Sequence edits in a minibinder against 6-carboxy-5,6,7,8-tetrahydropterin synthase

The target is 6-carboxy-5,6,7,8-tetrahydropterin synthase from Phycisphaerae.

Target sequence: MRLQRDVMPFQIASVRKFCAAHALKLYDGSMEPVHGHNWRVQVRVSADKLDAIGVVMDFHELEHLIDQLVVPWHNRHLNECPPFTTELNPTAENVAFHIGRSLKLPSGVTLLSVEVWETDENSALFEL

Starting binder, the initial template: SSVENARAYVAILVAEVLYEGSGDKSLDGLRELAAEIFREYGLSEEAFEDYWPEFERDYDRFYR

A model of the two together, with the target as the first chain:
């Protein structure tokens, strides 16, 4: 007799936006011109089974967890914000990585990816 | 410095104008916004005139 299992992963995603300036350190050690982006951040998470009301987690909670990381960057020069006050270049890849490493998701919820857009056309993806 | 802070603030506000769809998105409108920011930071007209061609040259690359 086979037990029916809730083994199909359920996924949700939330998109948050913030506006920030940055400037990358170039290969020769000089800084590129400072410029701004309307950044989009998509966090995708999964669970093996739904909770008591049929969700992976509350969307508002997911939004809040992301906002705790990105709101301090909003209307700021990223190079002056942790973790970019170090030698870490504030690239879209490093933004995605920092968010993914820093999220503290509820028990039973697994991070799948963080995708970060600098523009509507260009993104970086951090995947576990 | 005041100049570097003004440049970062221009970069932020230009991105907000382009994203939100409010305000004058033309380069003339963005120039007026940037000039006002430089004045708010107490920077000279000469400092702005040195800056603006650099912004304009790079605009399509960084804000598209």
């Amino acid at each position: 007799m086979r037990l029916q299992r809730d083994v199909m992963p359920f996924q949700i995603a939330s998109v948050r936006k913030f506006c920030a300036a940055h400037a990358l350190k170039l290969y020769d050690g000089s800084m590129e011109p400072v410029h701004g982006h309307n950044w989009r951040v998509q966090v995708r998470v999964s669970a093996d089974k739904l909770d008591a009301i049929g969700v992976v987690m509350d969307f508002h909670e997911l939004e809040h967890l992301i906002d705790q990381l990105v709101v301090p960057w909003h209307n700021r020069h990223l190079n002056e914000c942790p973790p970019f006050t170090t030698e870490l270049n504030p690239t879209a890849e490093n933004v995605a990585f920092h968010i993914g490493r820093s999220l503290k998701l509820p028990s039973g919820v697994t991070l799948l990816s963080v995708e970060v857009w600098e523009t509507d056309e260009n993104s970086a993806l951090f995947e576990l | 410095s005041s100049v570097e802070n003004a440049r970062a603030y221009v970069a932020i506000l230009v991105a907000e104008v382009l994203y939100e769809g409010s305000g004058d998105k033309s380069l003339d409108g963005l120039r007026e916004l940037a000039a006002e920011i430089f004045r708010e930071y107490g920077l000279s007209e000469e400092a702005f005139e040195d800056y603006w061609p650099e912004f304009e040259r790079d605009y399509d690359r960084f804000y598209r």

All structures and binding outcomes described here are computed predictions, not measurements.

The first mutant carries p.Glu16Asp + p.Phe62Val, and its predicted hold on the target is far looser than the template's. In the template, binder Glu16 (helix 1) rests against target Cys19, and binder Phe62 (helix 3) against target Pro33 and His35. The mutant cannot be placed reliably. Both replacements are shorter and may fall out of reach of these partners.

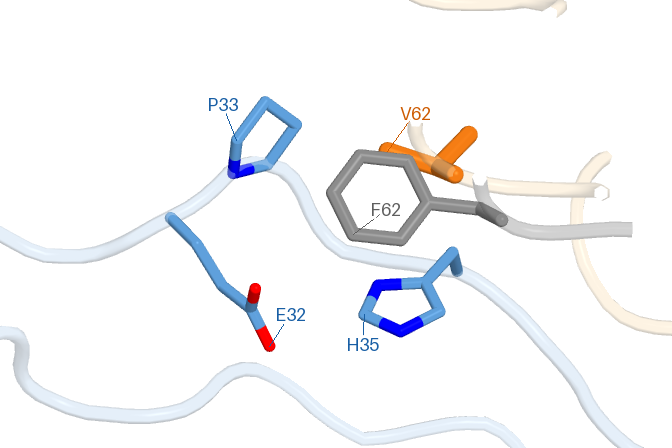
The p.Phe62Val edit with target Glu32, Pro33 and His35 (old side chain gray, new one orange, target residues blue). In every panel, a dashed line is a polar contact in that particular model; some don't hold up in repeat predictions, and the text doesn't count them.

Should p.Ala11Glu + p.Arg64Gln be made, recognition of the target is expected to deteriorate sharply. Binder Ala11 (helix 1) lies against target His35, while the binder's terminal Arg64 only grazes target Thr119. No dependable binding mode emerges, perhaps because the snug site of the alanine cannot accommodate a long, charged glutamate.

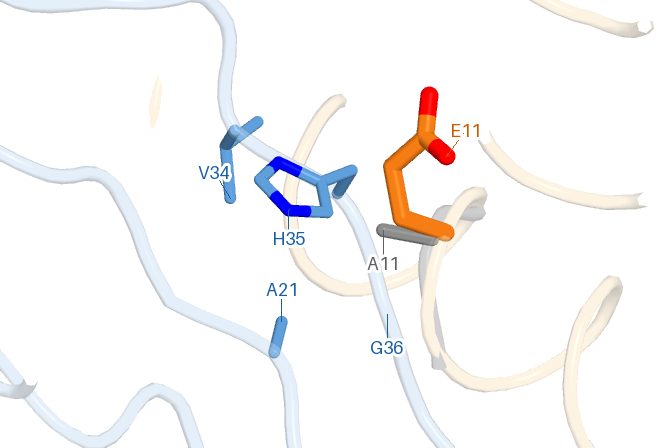
The p.Ala11Glu edit with target Val34 and His35.

The binder bearing p.Ile12Asn + p.Glu49Arg is predicted to engage the target far less tightly than the template does. Binder Ile12 (helix 1) nestles among target Ala21, Asn75 and Arg76, whereas binder Glu49 (helix 3) makes no lasting contact. The mutant's position is uncertain, and losing the nonpolar isoleucine seems the likelier cause.

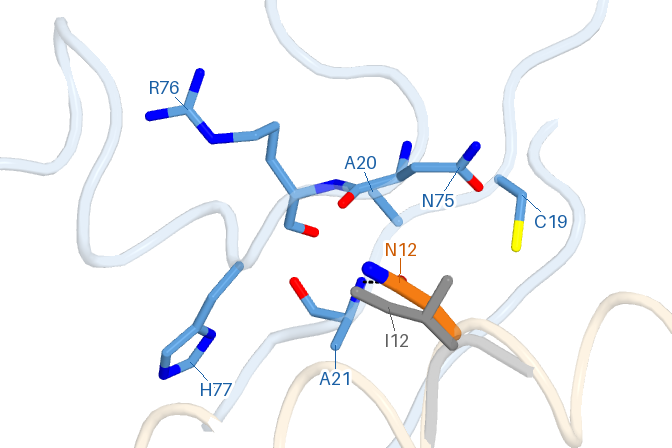
The p.Ile12Asn edit with target Ala21, Asn75 and Arg76.

The binder is altered by p.Tyr19Asp + p.Phe62Tyr, and its modelled grip is thereby tightened. Binder Tyr19 (helix 1) touches target Lys17 and Asn38, hydrogen bonding to the lysine; its replacement meets only Asn38. Binder Tyr62 preserves the aromatic contact with target Pro33 and His35. These contacts do not explain the gain. This mutant becomes the template.

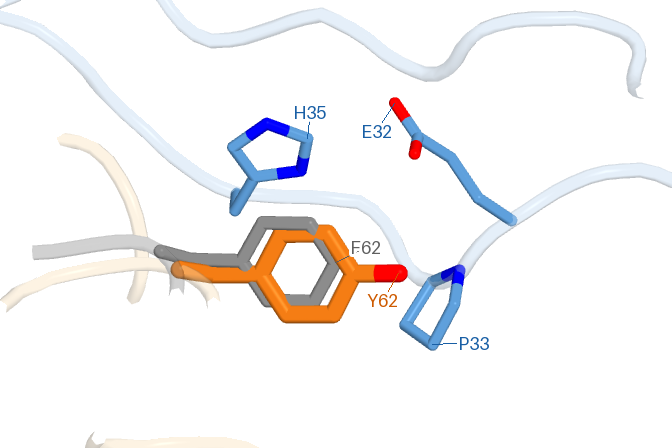
The p.Phe62Tyr edit with target Glu32, Pro33 and His35.

With p.Glu16Gln + p.Arg64Asn, the predicted hold is tighter. Binder Gln16 stays against target Cys19 and adds a hydrogen bond to target Asn75, plausibly helped by an amide's ability to donate as well as accept. Binder position 64 has no persistent contact before or after. Elsewhere, binder Ala11 and Tyr62 now reach target Val34 and Glu32, respectively. Both edits are carried forward.

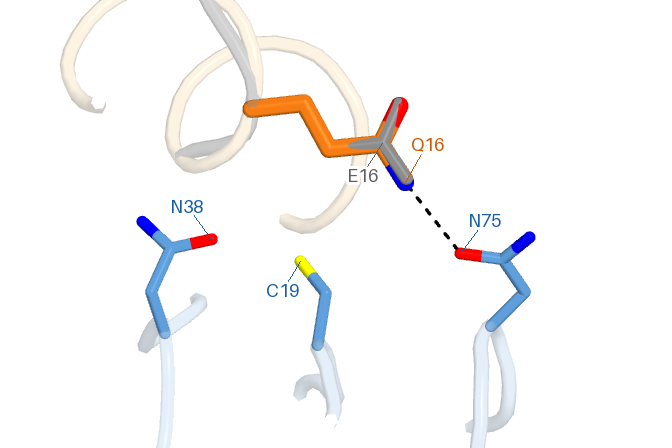
The p.Glu16Gln edit with target Cys19, Asn38 and Asn75.

Should p.Ile12Ala + p.Asp19Tyr be made, predicted recognition deteriorates greatly. In the template, binder Ile12 spans target Ala20, Ala21, Asn75 and Arg76, and binder Asp19 touches target Asn38. The mutant finds no convincing placement. A methyl group probably cannot fill the isoleucine's space, though the restored tyrosine may also contribute.

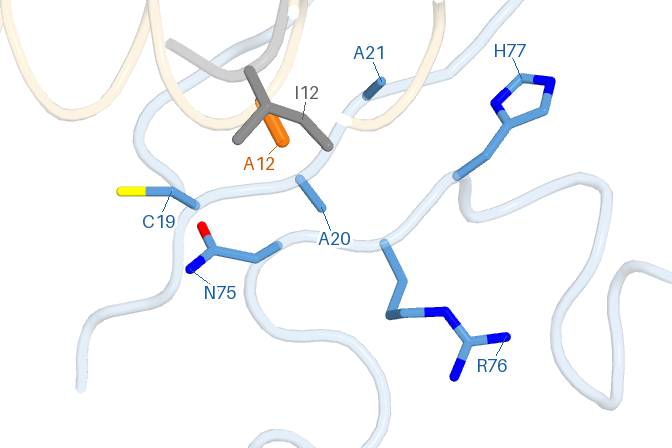
The p.Ile12Ala edit with target Ala20, Ala21, Asn75 and Arg76.

The binder bearing p.Ala11Leu + p.Ala15Leu is computed to engage far less tightly than the template. Binder Ala11 abuts target Val34 and His35. One helical turn along, binder Ala15 lies on target Gly36 and His37, with a backbone hydrogen bond to target Asn38. No reliable complex results, suggesting that added bulk holds helix 1 away from this strand.

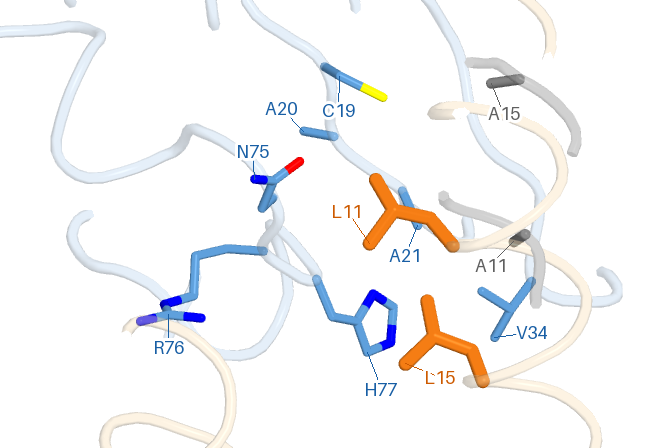
The p.Ala11Leu + p.Ala15Leu edits with target Cys19, Ala21, Val34 and Asn75.

The binder is altered by p.Asn5Asp + p.Asp19Tyr, which loosens its predicted grip. Binder Asn5 (helix 1) only brushes target Glu80, and aspartate there brings negative charges together. Binder position 19 still meets target Asn38, but binder Ile12 loses contact with target Ala21. Repulsion is a plausible cause, although it cannot be separated from the return of tyrosine.

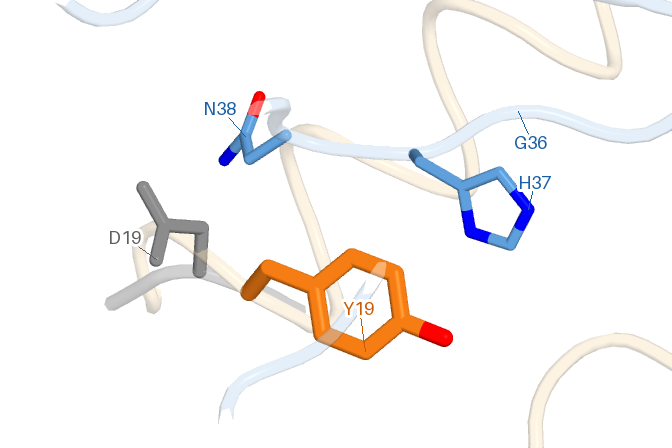
The p.Asp19Tyr edit with target Gly36, His37 and Asn38.

With p.Ala15His + p.Gln16Gly, the modelled hold is much looser, and the bound arrangement is unresolved. Histidine probably crowds target Gly36 and His37, where alanine fits closely. Glycine removes the side chain that reaches target Cys19 and Asn75, and it also tends to destabilize helices.

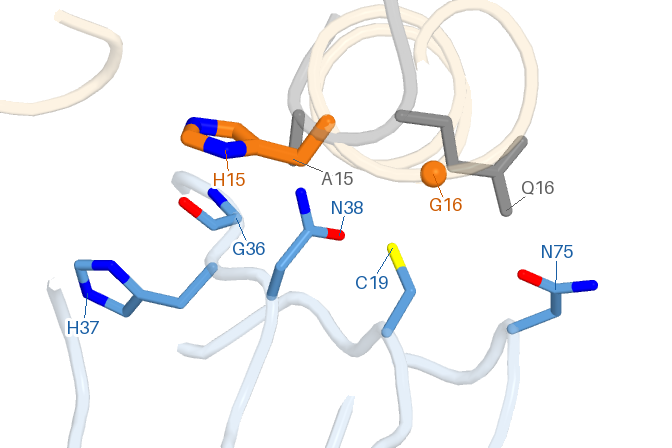
The p.Ala15His + p.Gln16Gly edits with target Cys19, Gly36, His37 and Asn75.

Should p.Ile12Thr + p.Asp19Arg be made, recognition is predicted to deteriorate severely, leaving no well-defined complex. Threonine branches like isoleucine but is smaller and polar, so it likely covers the patch around target Ala20 and Ala21 poorly. Arginine also adds length and reverses the binder's charge beside target Asn38.

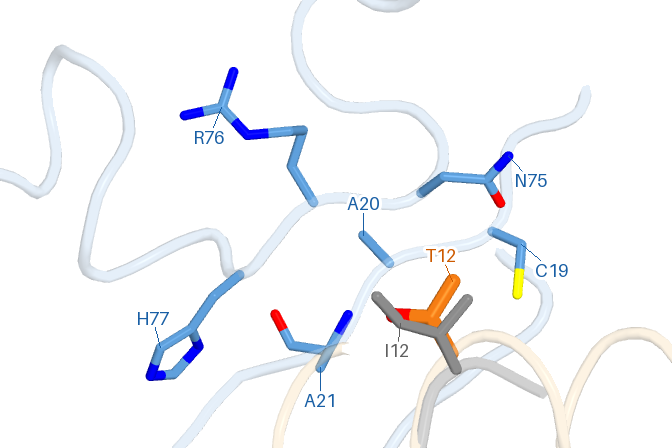
The p.Ile12Thr edit with target Ala20, Ala21, Asn75 and Arg76.

The binder bearing p.Asp19Tyr + p.Tyr63Thr is expected to engage far less tightly than the template. Binder Tyr63 (helix 3) covers target His35 and Gly36 and hydrogen bonds to the latter's backbone, a reach threonine probably lacks. This mutant has no trustworthy placement. Because other designs seat binder Tyr19 against target Asn38, suspicion falls mainly on the threonine.

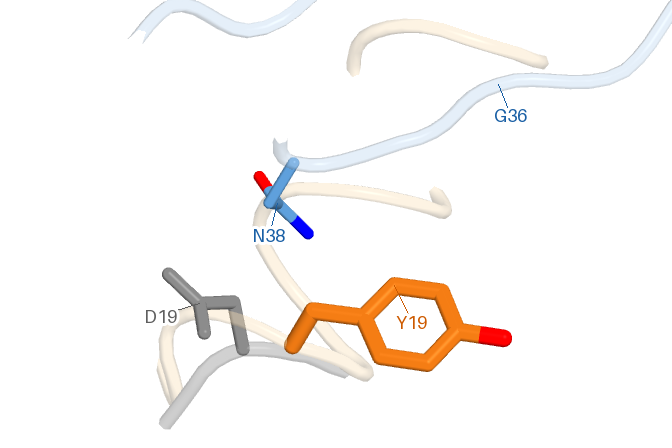
The p.Asp19Tyr edit, overlaid on the template's pose, with target Gly36 and Asn38.

The binder is altered by p.Arg7Asp + p.Gln16Pro, and its computed grip is greatly loosened. Binder Arg7 (helix 1) merely skims target Val34, while binder Gln16 engages target Cys19 and Asn75. No clear binding mode remains. Proline cannot supply glutamine's side-chain hydrogen bond and may also kink the helix.

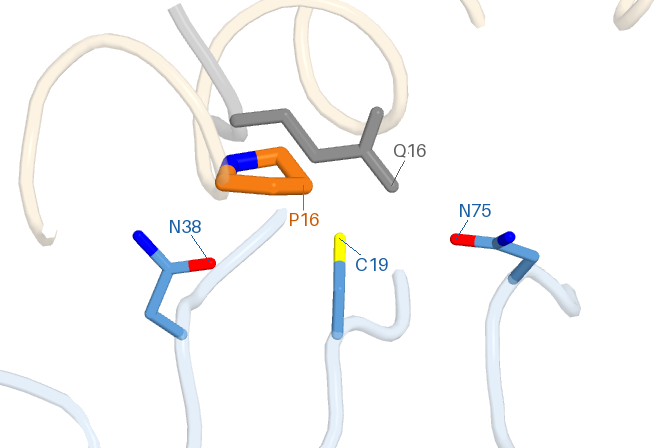
The p.Gln16Pro edit with target Cys19, Asn38 and Asn75.

With p.Ile12Val + p.Asp19Ala, the predicted hold is looser. Binder Val12 retains target Ala21 and Asn75 but no longer reaches target Ala20 or Arg76, while binder Ala19 still touches target Asn38. Valine, nonpolar but one carbon smaller, appears to do only part of isoleucine's job; removing the aspartate may matter too.

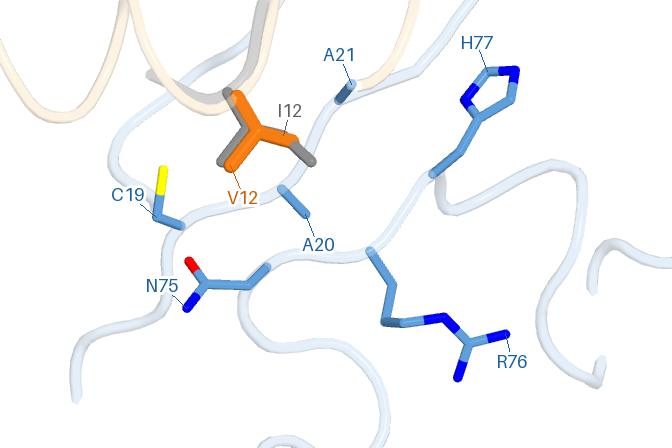
The p.Ile12Val edit with target Ala20, Ala21, Asn75 and Arg76.

Should p.Ala11Leu + p.Tyr62Lys be made, modelled recognition deteriorates steeply, and the binder's position becomes indefinite. In the template, binder Tyr62 lies along target Glu32, Pro33 and His35 and hydrogen bonds to the glutamate. Lysine offers a complementary charge but lacks the flat ring, while leucine may crowd target Val34 and His35.

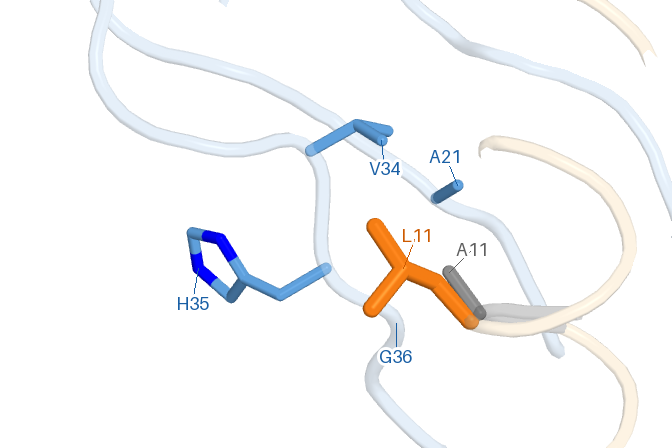
The p.Ala11Leu edit, overlaid on the template's pose, with target Val34 and His35.

The binder bearing p.Ala11Asn + p.Asp58Asn is predicted to engage more tightly than the template, and replaces it. Binder Asn11 keeps contact with target His35 and trades packing against target Val34 for a hydrogen bond to its backbone. A short, neutral amide may fit where leucine and glutamate seem not to. Binder Asn58 (helix 3) settles onto target Pro33, which the aspartate scarcely reaches. The gain comes despite binder Glu4 approaching the like-charged target Glu80, and binder Tyr63 leaving target His35.

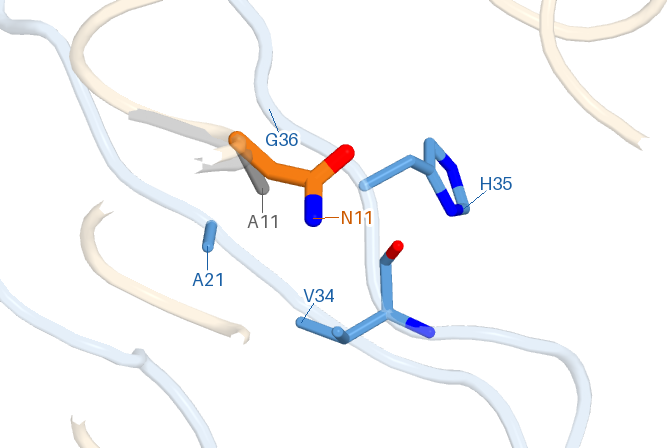
The p.Ala11Asn edit with target Val34 and His35.

The binder is altered by p.Arg7Lys + p.Asp50Ala, and its predicted grip is thereby tightened. Binder Lys7 rests on target Val34, perhaps through its hydrocarbon stem, where arginine makes only glancing contact. Binder position 50 (helix 3) has no steady partner either way. Binder Glu4 is no longer close to target Glu80, possibly easing repulsion, although binder Tyr62 loses target Pro33. Both edits are retained.

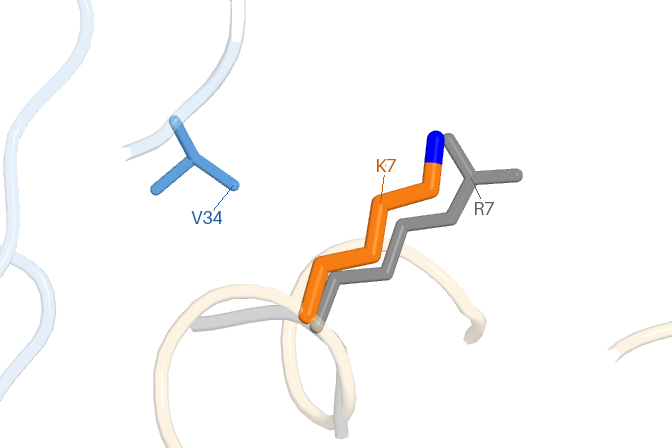
The p.Arg7Lys edit with target Val34.

This last mutant is the best design overall and is predicted to bind far better than the starting binder. It carries p.Arg7Lys + p.Ala11Asn + p.Glu16Gln + p.Tyr19Asp + p.Asp50Ala + p.Asp58Asn + p.Phe62Tyr + p.Arg64Asn.

Final binder: SSVENAKAYVNILVAQVLDEGSGDKSLDGLRELAAEIFREYGLSEEAFEAYWPEFERNYDRYYN

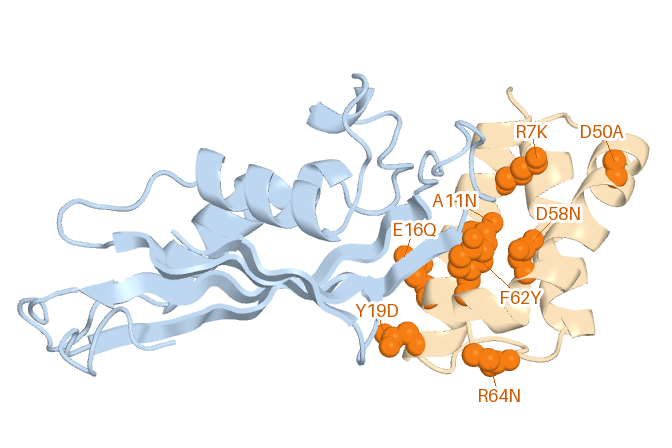
The final complex, with the target pale blue, the binder pale orange and side chains that differ from the start as orange spheres.

Because the edits come in pairs, preferences at single positions are inferences. The predictions favor an interface carried mainly by binder helix 1. Position 12 suits isoleucine, which fills the patch formed by target Ala20, Ala21, Asn75 and Arg76, and position 15 suits a small alanine against target Gly36. Neutral amides are favored beside them, with binder Asn11 bonding to the backbone of target Val34 and binder Gln16 to target Asn75. Binder Lys7, the unvaried Ala8 and Asp19 extend this face over target Val34, His77 and Asn38, respectively. On helix 3, the predictions favor binder Asn58 against target Pro33, and tyrosines at 62 and 63 that bond to target Glu32 and the backbone of target Gly36.

The predictions disfavor smaller or polar residues at binder position 12, bulk at 15, leucine or glutamate at 11, aspartate, glycine or proline at 16, and loss of the rings at 62 or 63. More tentatively, they argue against tyrosine at 19 and negative charge near target Glu80.